The target is a DUF4280 domain-containing protein from Bacillota.

Target sequence: MSEIQPSLGELEDAQNTAYENFFTARDAVTAAGERVAAADEAVCLAEKKYMNGEISVEEWEATLQELSDAQVAETAANENYEAAAAGAQAAAEAVEAKKQELRDSRVNDTAYVVHCARIECPFGMRESYLALDATHGVLTHQIPQMTVKDMILNTNIINFGGCHSRENPDVQAEIEKTNAIIESKKDWRDDVVGYFTKKWNERVTIIKAGIGLAKKLLGMEKKEKTEEEKLEEMSSDFVGECKAQFPADGEWLEGHEKVFINGEPLLLRRCSIMCSYGGCVTILLSGQPE

Starting minibinder: MSEFDEDFLIFLEIFEEFLEDNEDRDDFWLIFRWLLKELFPDYYEENKDFLRFLFFGGDDRRQMRRGVRFLKRQLRRRR

Predicted starting complex, target first:
Amino acid sequence: MSEIQPSLGELEDAQNTAYENFFTARDAVTAAGERVAAADEAVCLAEKKYMNGEISVEEWEATLQELSDAQVAETAANENYEAAAAGAQAAAEAVEAKKQELRDSRVNDTAYVVHCARIECPFGMRESYLALDATHGVLTHQIPQMTVKDMILNTNIINFGGCHSRENPDVQAEIEKTNAIIESKKDWRDDVVGYFTKKWNERVTIIKAGIGLAKKLLGMEKKEKTEEEKLEEMSSDFVGECKAQFPADGEWLEGHEKVFINGEPLLLRRCSIMCSYGGCVTILLSGQPE
Amino acid sequence: MSEFDEDFLIFLEIFEEFLEDNEDRDDFWLIFRWLLKELFPDYYEENKDFLRFLFFGGDDRRQMRRGVRFLKRQLRRRR
């Protein structure tokens, strides 16, 4: 009997849970630190009052006990933060590994693609899905079968939540705004490199690893970057609207060679289509039952 | 500890000092990411999505410092 492996959906559910646990743990660490700070202040105040005869030794000792309790709680919260961060990291790695396996396996895969298939775009902010509101009259496993002509944005190809393609005008606009901010702080890169080089040189005689980083930092100080290189470095962090178009006479590439619905080839998992912003949309899951 | 692990640990230690020495800045994530892309590009490409998650809300120095400390502890545990 073959080993059962989790689906992409199961791994994504585990990742979402791990992320929720991490944010909860991060809030808890913040709250625990605030509790310690407040308890420390209370101890300081109580010491003064005790020395002035204003409170009893029992009242002063109570503030010491609360500080101790707060510190224990902070230690526990930090341990939980570490565990939650590690869990989120492992879950994210598992999802990415599964996606890469699926990307590799789609090449030449003739699996029939149906309504609610999972799709991705290299510039998308999320994965998305295919939709077919009105069946063509053919079902595969009781789910509407799609064709290569099902390629209309937000009708068949549901948008990817956002787009970071440098060909997207919204992304270009955000880069321009960020460049204006960076130009007003135009020494920041040299200042940062200088800071790190100085701090590194203070340590270079201590360990072998410092020599490697020093060589990299020296290269950065001497490096002159073109405007094109600067834009490429930054473009992946900016998000525009996913509103690219597919040509009206276009179709998904590599549809079925012999099976047609109303004269149109069936959509297969191997199919791809290029949007106007340069994103190659591919099919990660066919939509058929596992 | 590998040469990468030693270099990365020292980088993280220096970045912690940078956070303390530059309390009025509001661009720590931009700087951190830029330095990773330049100094540790393979690490950045392999881990960029998790790093964005870990440092979500990265304008807060305390949150940035916690994330850096997490990465340091992960390196030390690998010894």

All structures and binding outcomes here are computed predictions, not measurements.

## Variant 1: helices 3 and 4

Problem: What do Phe53Val and Arg77Lys do to the starting binder?

Solution: They are expected to help, and both carry forward. Val53 keeps phenylalanine's contacts with target Tyr19, Phe22 and Phe23 but gives up Ala88, while binder Phe50 gains target Ala92. The smaller side chain may let helix 3 settle better. Position 77 makes no steady contact either way, though its contribution cannot be separated.

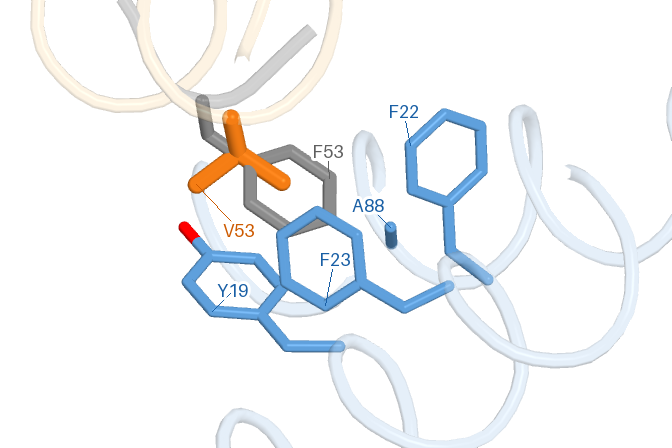
Phe53Val near target Tyr19, Phe22, Phe23 and Ala88, with the old side chain gray, the new one orange and target residues blue. In every panel, a dashed line is a polar contact in that particular model; the text counts only contacts that most of the models share.

## Variant 2: two hydroxyls

Problem: How do Phe11Tyr and Phe70Tyr compare with the best design so far?

Solution: No real change is expected, so neither is kept. Both rings retain their partners: target Phe196 for position 11, and Ala85, Ala86 and Gln89 for position 70. Tyr70 adds hydrogen bonds to all three of its partners, perhaps only replacing bonds to water.

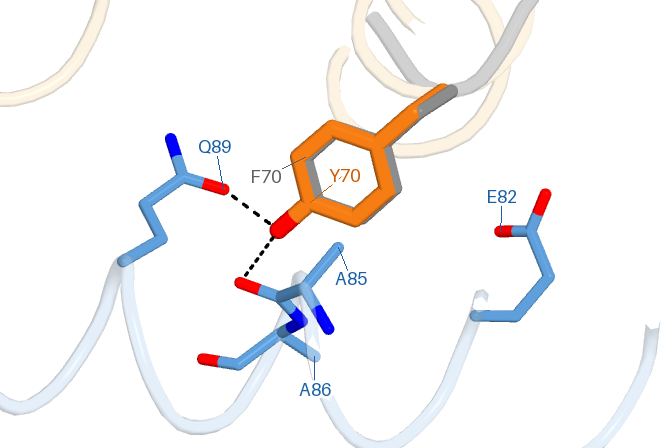
Phe70Tyr beside target Glu82, Ala85, Ala86 and Gln89.

## Variant 3: neighbors in helix 4

Problem: What happens with Arg66Trp and Gly67Ser?

Solution: This pair is expected to hurt badly. Trp66 still lies against target Val29 and Tyr81 and adds Asn78, but loses arginine's hydrogen bond to Thr30. Ser67 gains one to target Tyr81. The extra bulk may disturb helix 3, where binder Phe50 and Val53 each lose a contact.

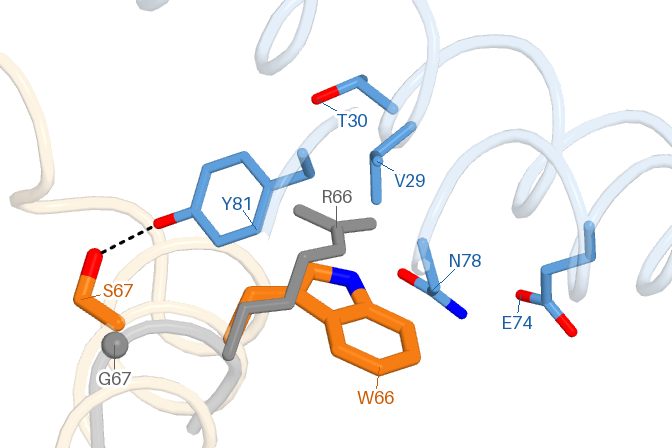
Arg66Trp and Gly67Ser with target Val29, Thr30, Glu74, Asn78 and Tyr81.

## Variant 4: positions 39 and 50

Problem: How does the binder fare with Leu39Asn and Phe50Val?

Solution: They are expected to hurt severely, and the binder can no longer be placed reliably. Leu39 had nestled among target Leu213, Lys216, Leu217 and Met220, and Phe50 had covered Ala88, Gln89 and Ala92. Making one polar and shrinking the other probably weakens two hydrophobic anchors at once.

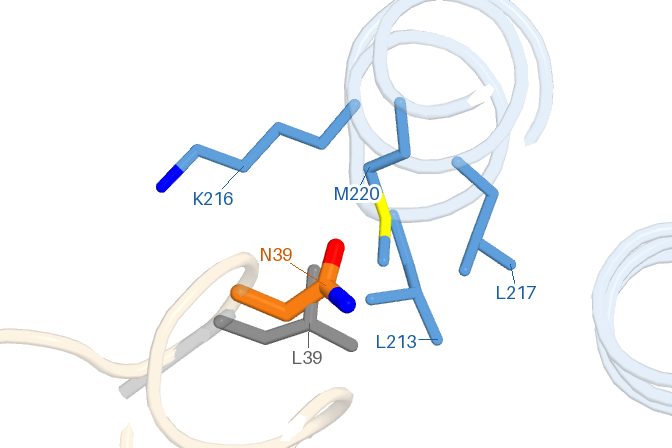
Leu39Asn with target Leu213, Lys216, Leu217 and Met220.

## Variant 5: across three helices

Problem: What comes of combining Glu17Asp, Leu39Met and Leu54Phe?

Solution: The trio is expected to hurt. The shorter Asp17 keeps a salt bridge to target Arg203 but loses the one to Lys199. Met39 preserves leucine's contacts. Phe54 adds target Ala85 to its Phe22 contact, while binder Val53 loses Phe22. The missing bridge or crowding in helix 3 could be responsible.

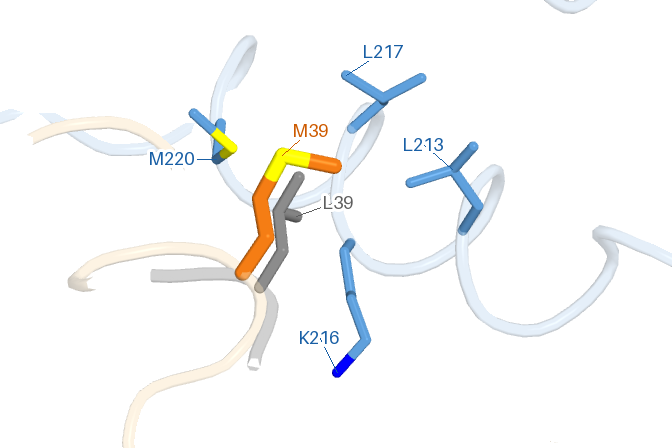
Leu39Met among target Leu213, Lys216, Leu217 and Met220.

## Variant 6: three charged residues

Problem: What is the effect of Asp7Glu, Arg33Gln and Arg62Val?

Solution: Together they are expected to hurt considerably. Glu7 still touches target Trp200 but drops a hydrogen bond to the Gly210 backbone. Neutral Gln33 stays against target Asp237 without arginine's salt bridge, a plausible cost. Position 62 goes from grazing target Glu34 to no lasting contact.

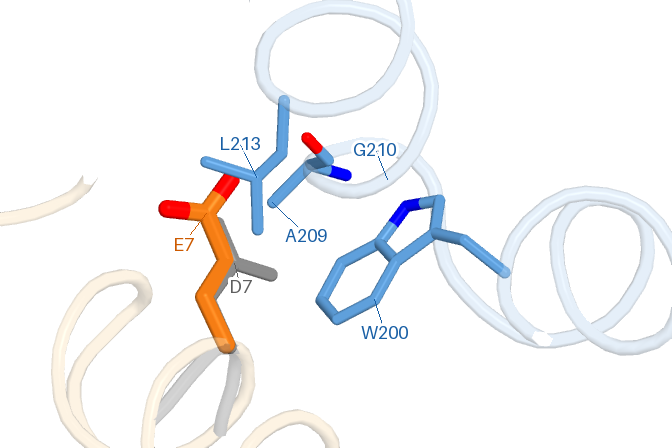
Asp7Glu near target Trp200, Ala209, Gly210 and Leu213, with the old binder overlaid on the new pose.

## Variant 7: positions 38 and 54

Problem: Where do Glu38His and Leu54Asn leave the design?

Solution: Far behind, as they are expected to hurt substantially. His38 trades a salt bridge with target Lys225 for a hydrogen bond to Glu233. Polar Asn54 loses leucine's contact with target Phe22, which may unseat helix 3: the binder shifts, and its Phe50 loses all three partners.

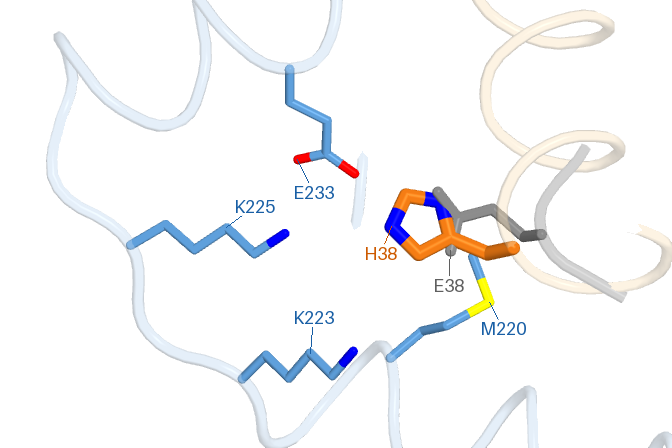
Glu38His with target Met220, Lys223, Lys225 and Glu233.

## Variant 8: positions 17 and 50

Problem: What follows from Glu17Arg and Phe50Tyr?

Solution: These are expected to hurt greatly, and no dependable binding arrangement emerges. Glu17 had paired with target Lys199 and Arg203, which would likely repel an arginine. Tyr50 also adds a hydroxyl to the ring that sat against target Ala88, Gln89 and Ala92, so either substitution could matter.

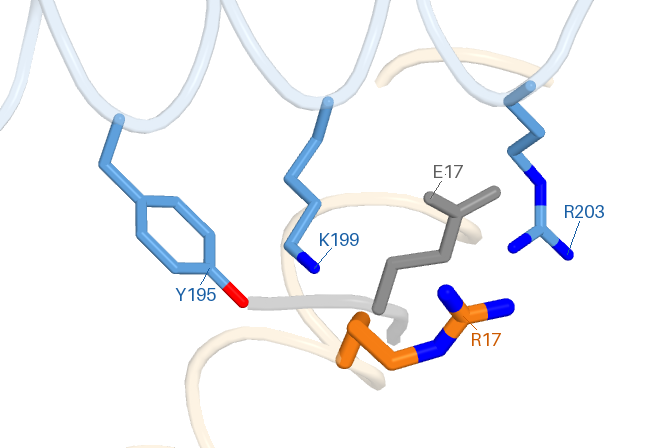
Glu17Arg with target Tyr195, Lys199 and Arg203.

## Variant 9: helices 1, 2 and 4

Problem: How do Asp7Ala, Glu38Gln and Gln63Ile perform together?

Solution: They are expected to help, and all three join the best design so far. Ala7 only brushes target Trp200, Ala209 and Leu213, giving up the Gly210 hydrogen bond but removing a charge from nonpolar surroundings. Gln38 keeps target Met220, loses the Lys225 salt bridge, and gains a backbone hydrogen bond with Lys216. It also ends a like-charge encounter with Glu233, although His38 did so too in a much poorer variant.

Ile63 rests on target Arg26 as glutamine did, and binder Lys37 gains a salt bridge to target Asp237. No single substitution can claim the improvement.

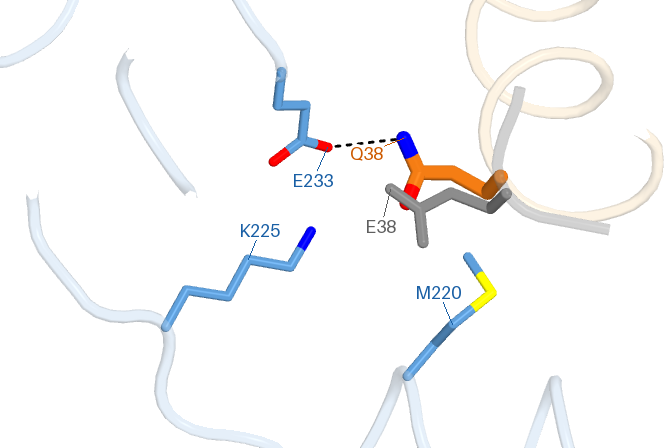
Glu38Gln near target Met220, Lys225 and Glu233.

## Variant 10: helix 2 and a loop

Problem: What do Leu39Met and Phe56Tyr bring?

Solution: Binding is expected to stay about the same, and neither is adopted. This time flexible Met39 leaves leucine's partners for target Trp200, perhaps exchanging one hydrophobic contact for another. In the loop, Tyr56 preserves the packing against target Phe23 and the backbone hydrogen bond with Arg26.

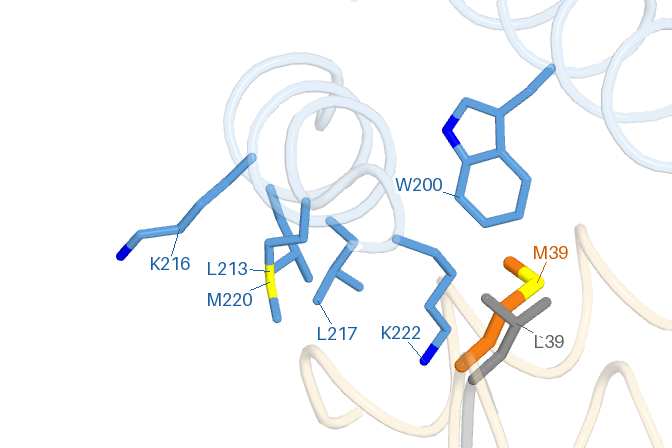
Leu39Met with target Trp200, Leu213, Lys216, Leu217, Met220 and Lys222.

## Variant 11: near both ends

Problem: How does the design respond to Glu3Met and Phe70Lys?

Solution: The substitutions are expected to hurt heavily. Met3 adds target Lys208 to its Ala209 contact, but Lys70 loses the ring's hold on Ala85, Ala86 and Gln89. The binder shifts, and its Phe50 and Val53 shed contacts. Since tyrosine was tolerated at 70, this flat patch probably favors a ring.

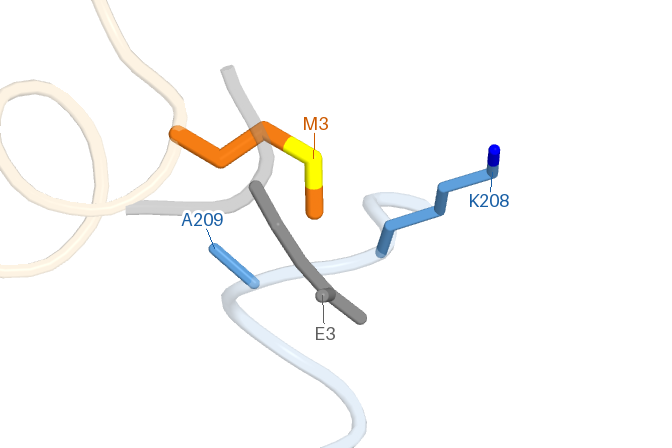
Glu3Met beside target Lys208 and Ala209.

## Variant 12: two phenylalanines

Problem: What results from Phe18Leu and Phe50Lys?

Solution: The pair is expected to hurt sharply, leaving the binder's placement uncertain. Phe18 had fitted against target Val192, Tyr195 and Phe196, a surface leucine may cover less fully. Lys50 brings a charge where a ring met target Ala88 and Gln89. All three replacements of Phe50 have now accompanied an unreliable pose, though none was tried alone.

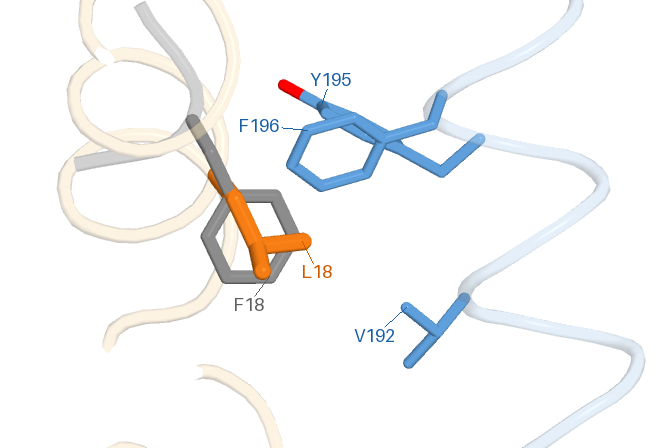
Phe18Leu with target Val192, Tyr195 and Phe196.

## Variant 13: positions 41, 54 and 73

Problem: What about Pro41Tyr, Leu54Tyr and Arg73Lys?

Solution: This set is expected to hurt a great deal. Tyr41 loses proline's faint contact with target Lys216, while Lys73 keeps the Glu82 salt bridge. Tyr54 touches target Phe22 and Ala85, as Phe54 did, and binder Phe50 and Val53 each lose a partner, suggesting crowding. Removing proline could also alter the start of helix 3.

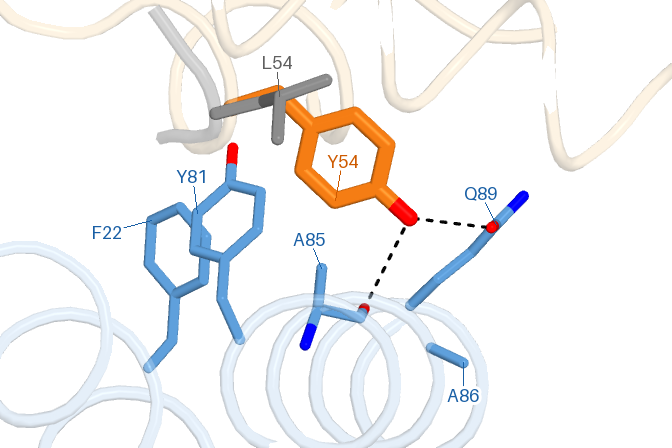
Leu54Tyr near target Phe22, Tyr81, Ala85, Ala86 and Gln89.

## Variant 14: helix 1 and a loop

Problem: What difference do Glu13Phe and Phe56Leu make?

Solution: They are expected to hurt. Glu13 only skimmed target Arg203, and Phe13 finds no steady partner. Leu56 retains the contacts with target Phe23 and Arg26. The contacts explain little here, though an exposed Phe13 or a missing ring at 56 might be unfavorable.

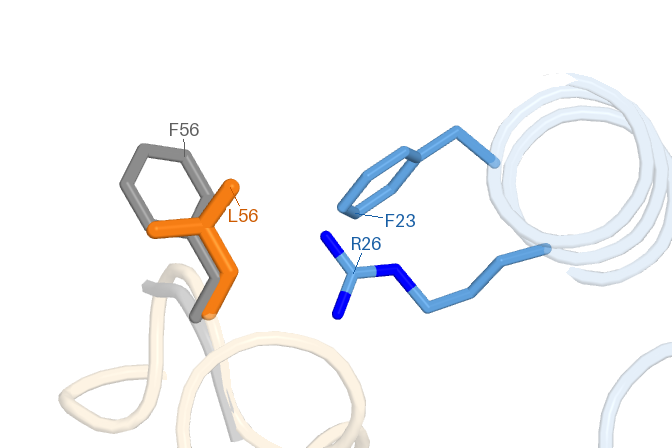
Phe56Leu beside target Phe23 and Arg26.

## Variant 15: positions 30 and 46

Problem: What changes with Leu30Glu and Glu46Arg?

Solution: The two are expected to help, and both are kept. Glu30 lies against target Trp188 as leucine did. Position 46, previously out of contact, now just reaches target Glu96, while binder Lys37 loses a hydrogen bond to the target's Glu233 backbone. Better charge matching is possible, but the contacts do not clearly explain the gain.

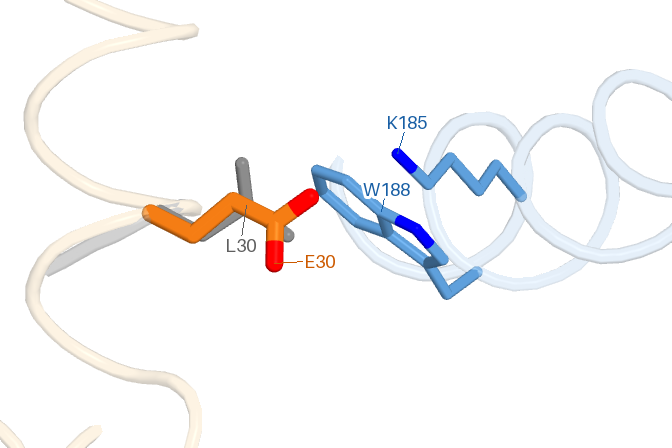
Leu30Glu near target Lys185 and Trp188.

## What this target wants

Variant 15 is the best overall, predicted to bind far better than the start. It carries Asp7Ala, Leu30Glu, Glu38Gln, Glu46Arg, Phe53Val, Gln63Ile and Arg77Lys.

Final sequence: MSEFDEAFLIFLEIFEEFLEDNEDRDDFWEIFRWLLKQLFPDYYERNKDFLRVLFFGGDDRRIMRRGVRFLKRQLRKRR

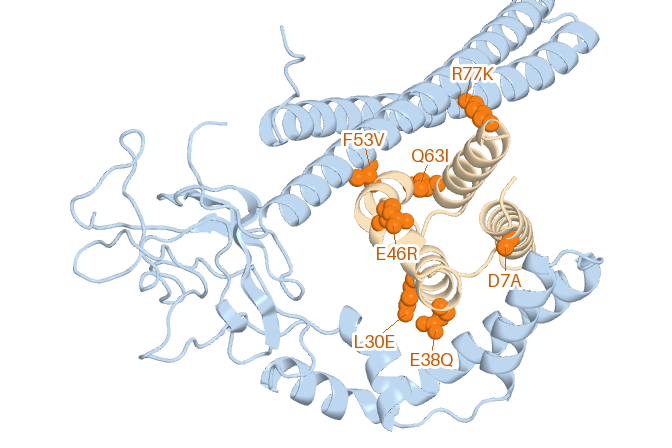
The final complex, with the target pale blue, the binder pale orange and side chains that differ from the start as orange spheres.

The predictions favor hydrophobic coverage of two target surfaces. On the first, binder Ile10, Phe11, Ile14, Phe15, Phe18, Ile31, Trp34 and Leu35 cover the stretch from target Trp188 to Trp200, with binder Leu39 against target Leu213 and Leu217. On the second, target Tyr19, Phe22 and Phe23 suit compact Val53 and Leu54 plus a ring at 56, while the alanine-rich helix favors Phe50 and a ring at 70.

Around these patches, the predictions favor complementary charges: binder Glu17 facing target Lys199 and Arg203, binder Arg33 and Lys37 facing target Asp237, and a positive residue at 73 facing target Glu82. Neutral Ala7 and Gln38 also suit the modelled interface.

The choices to avoid appear to be replacing Phe50, making 39 or 54 polar, putting rings at 54 or 66, placing lysine at 70, shrinking Phe18, shortening or reversing Glu17, and neutralizing Arg33. Every variant combined substitutions, so these preferences remain inferences.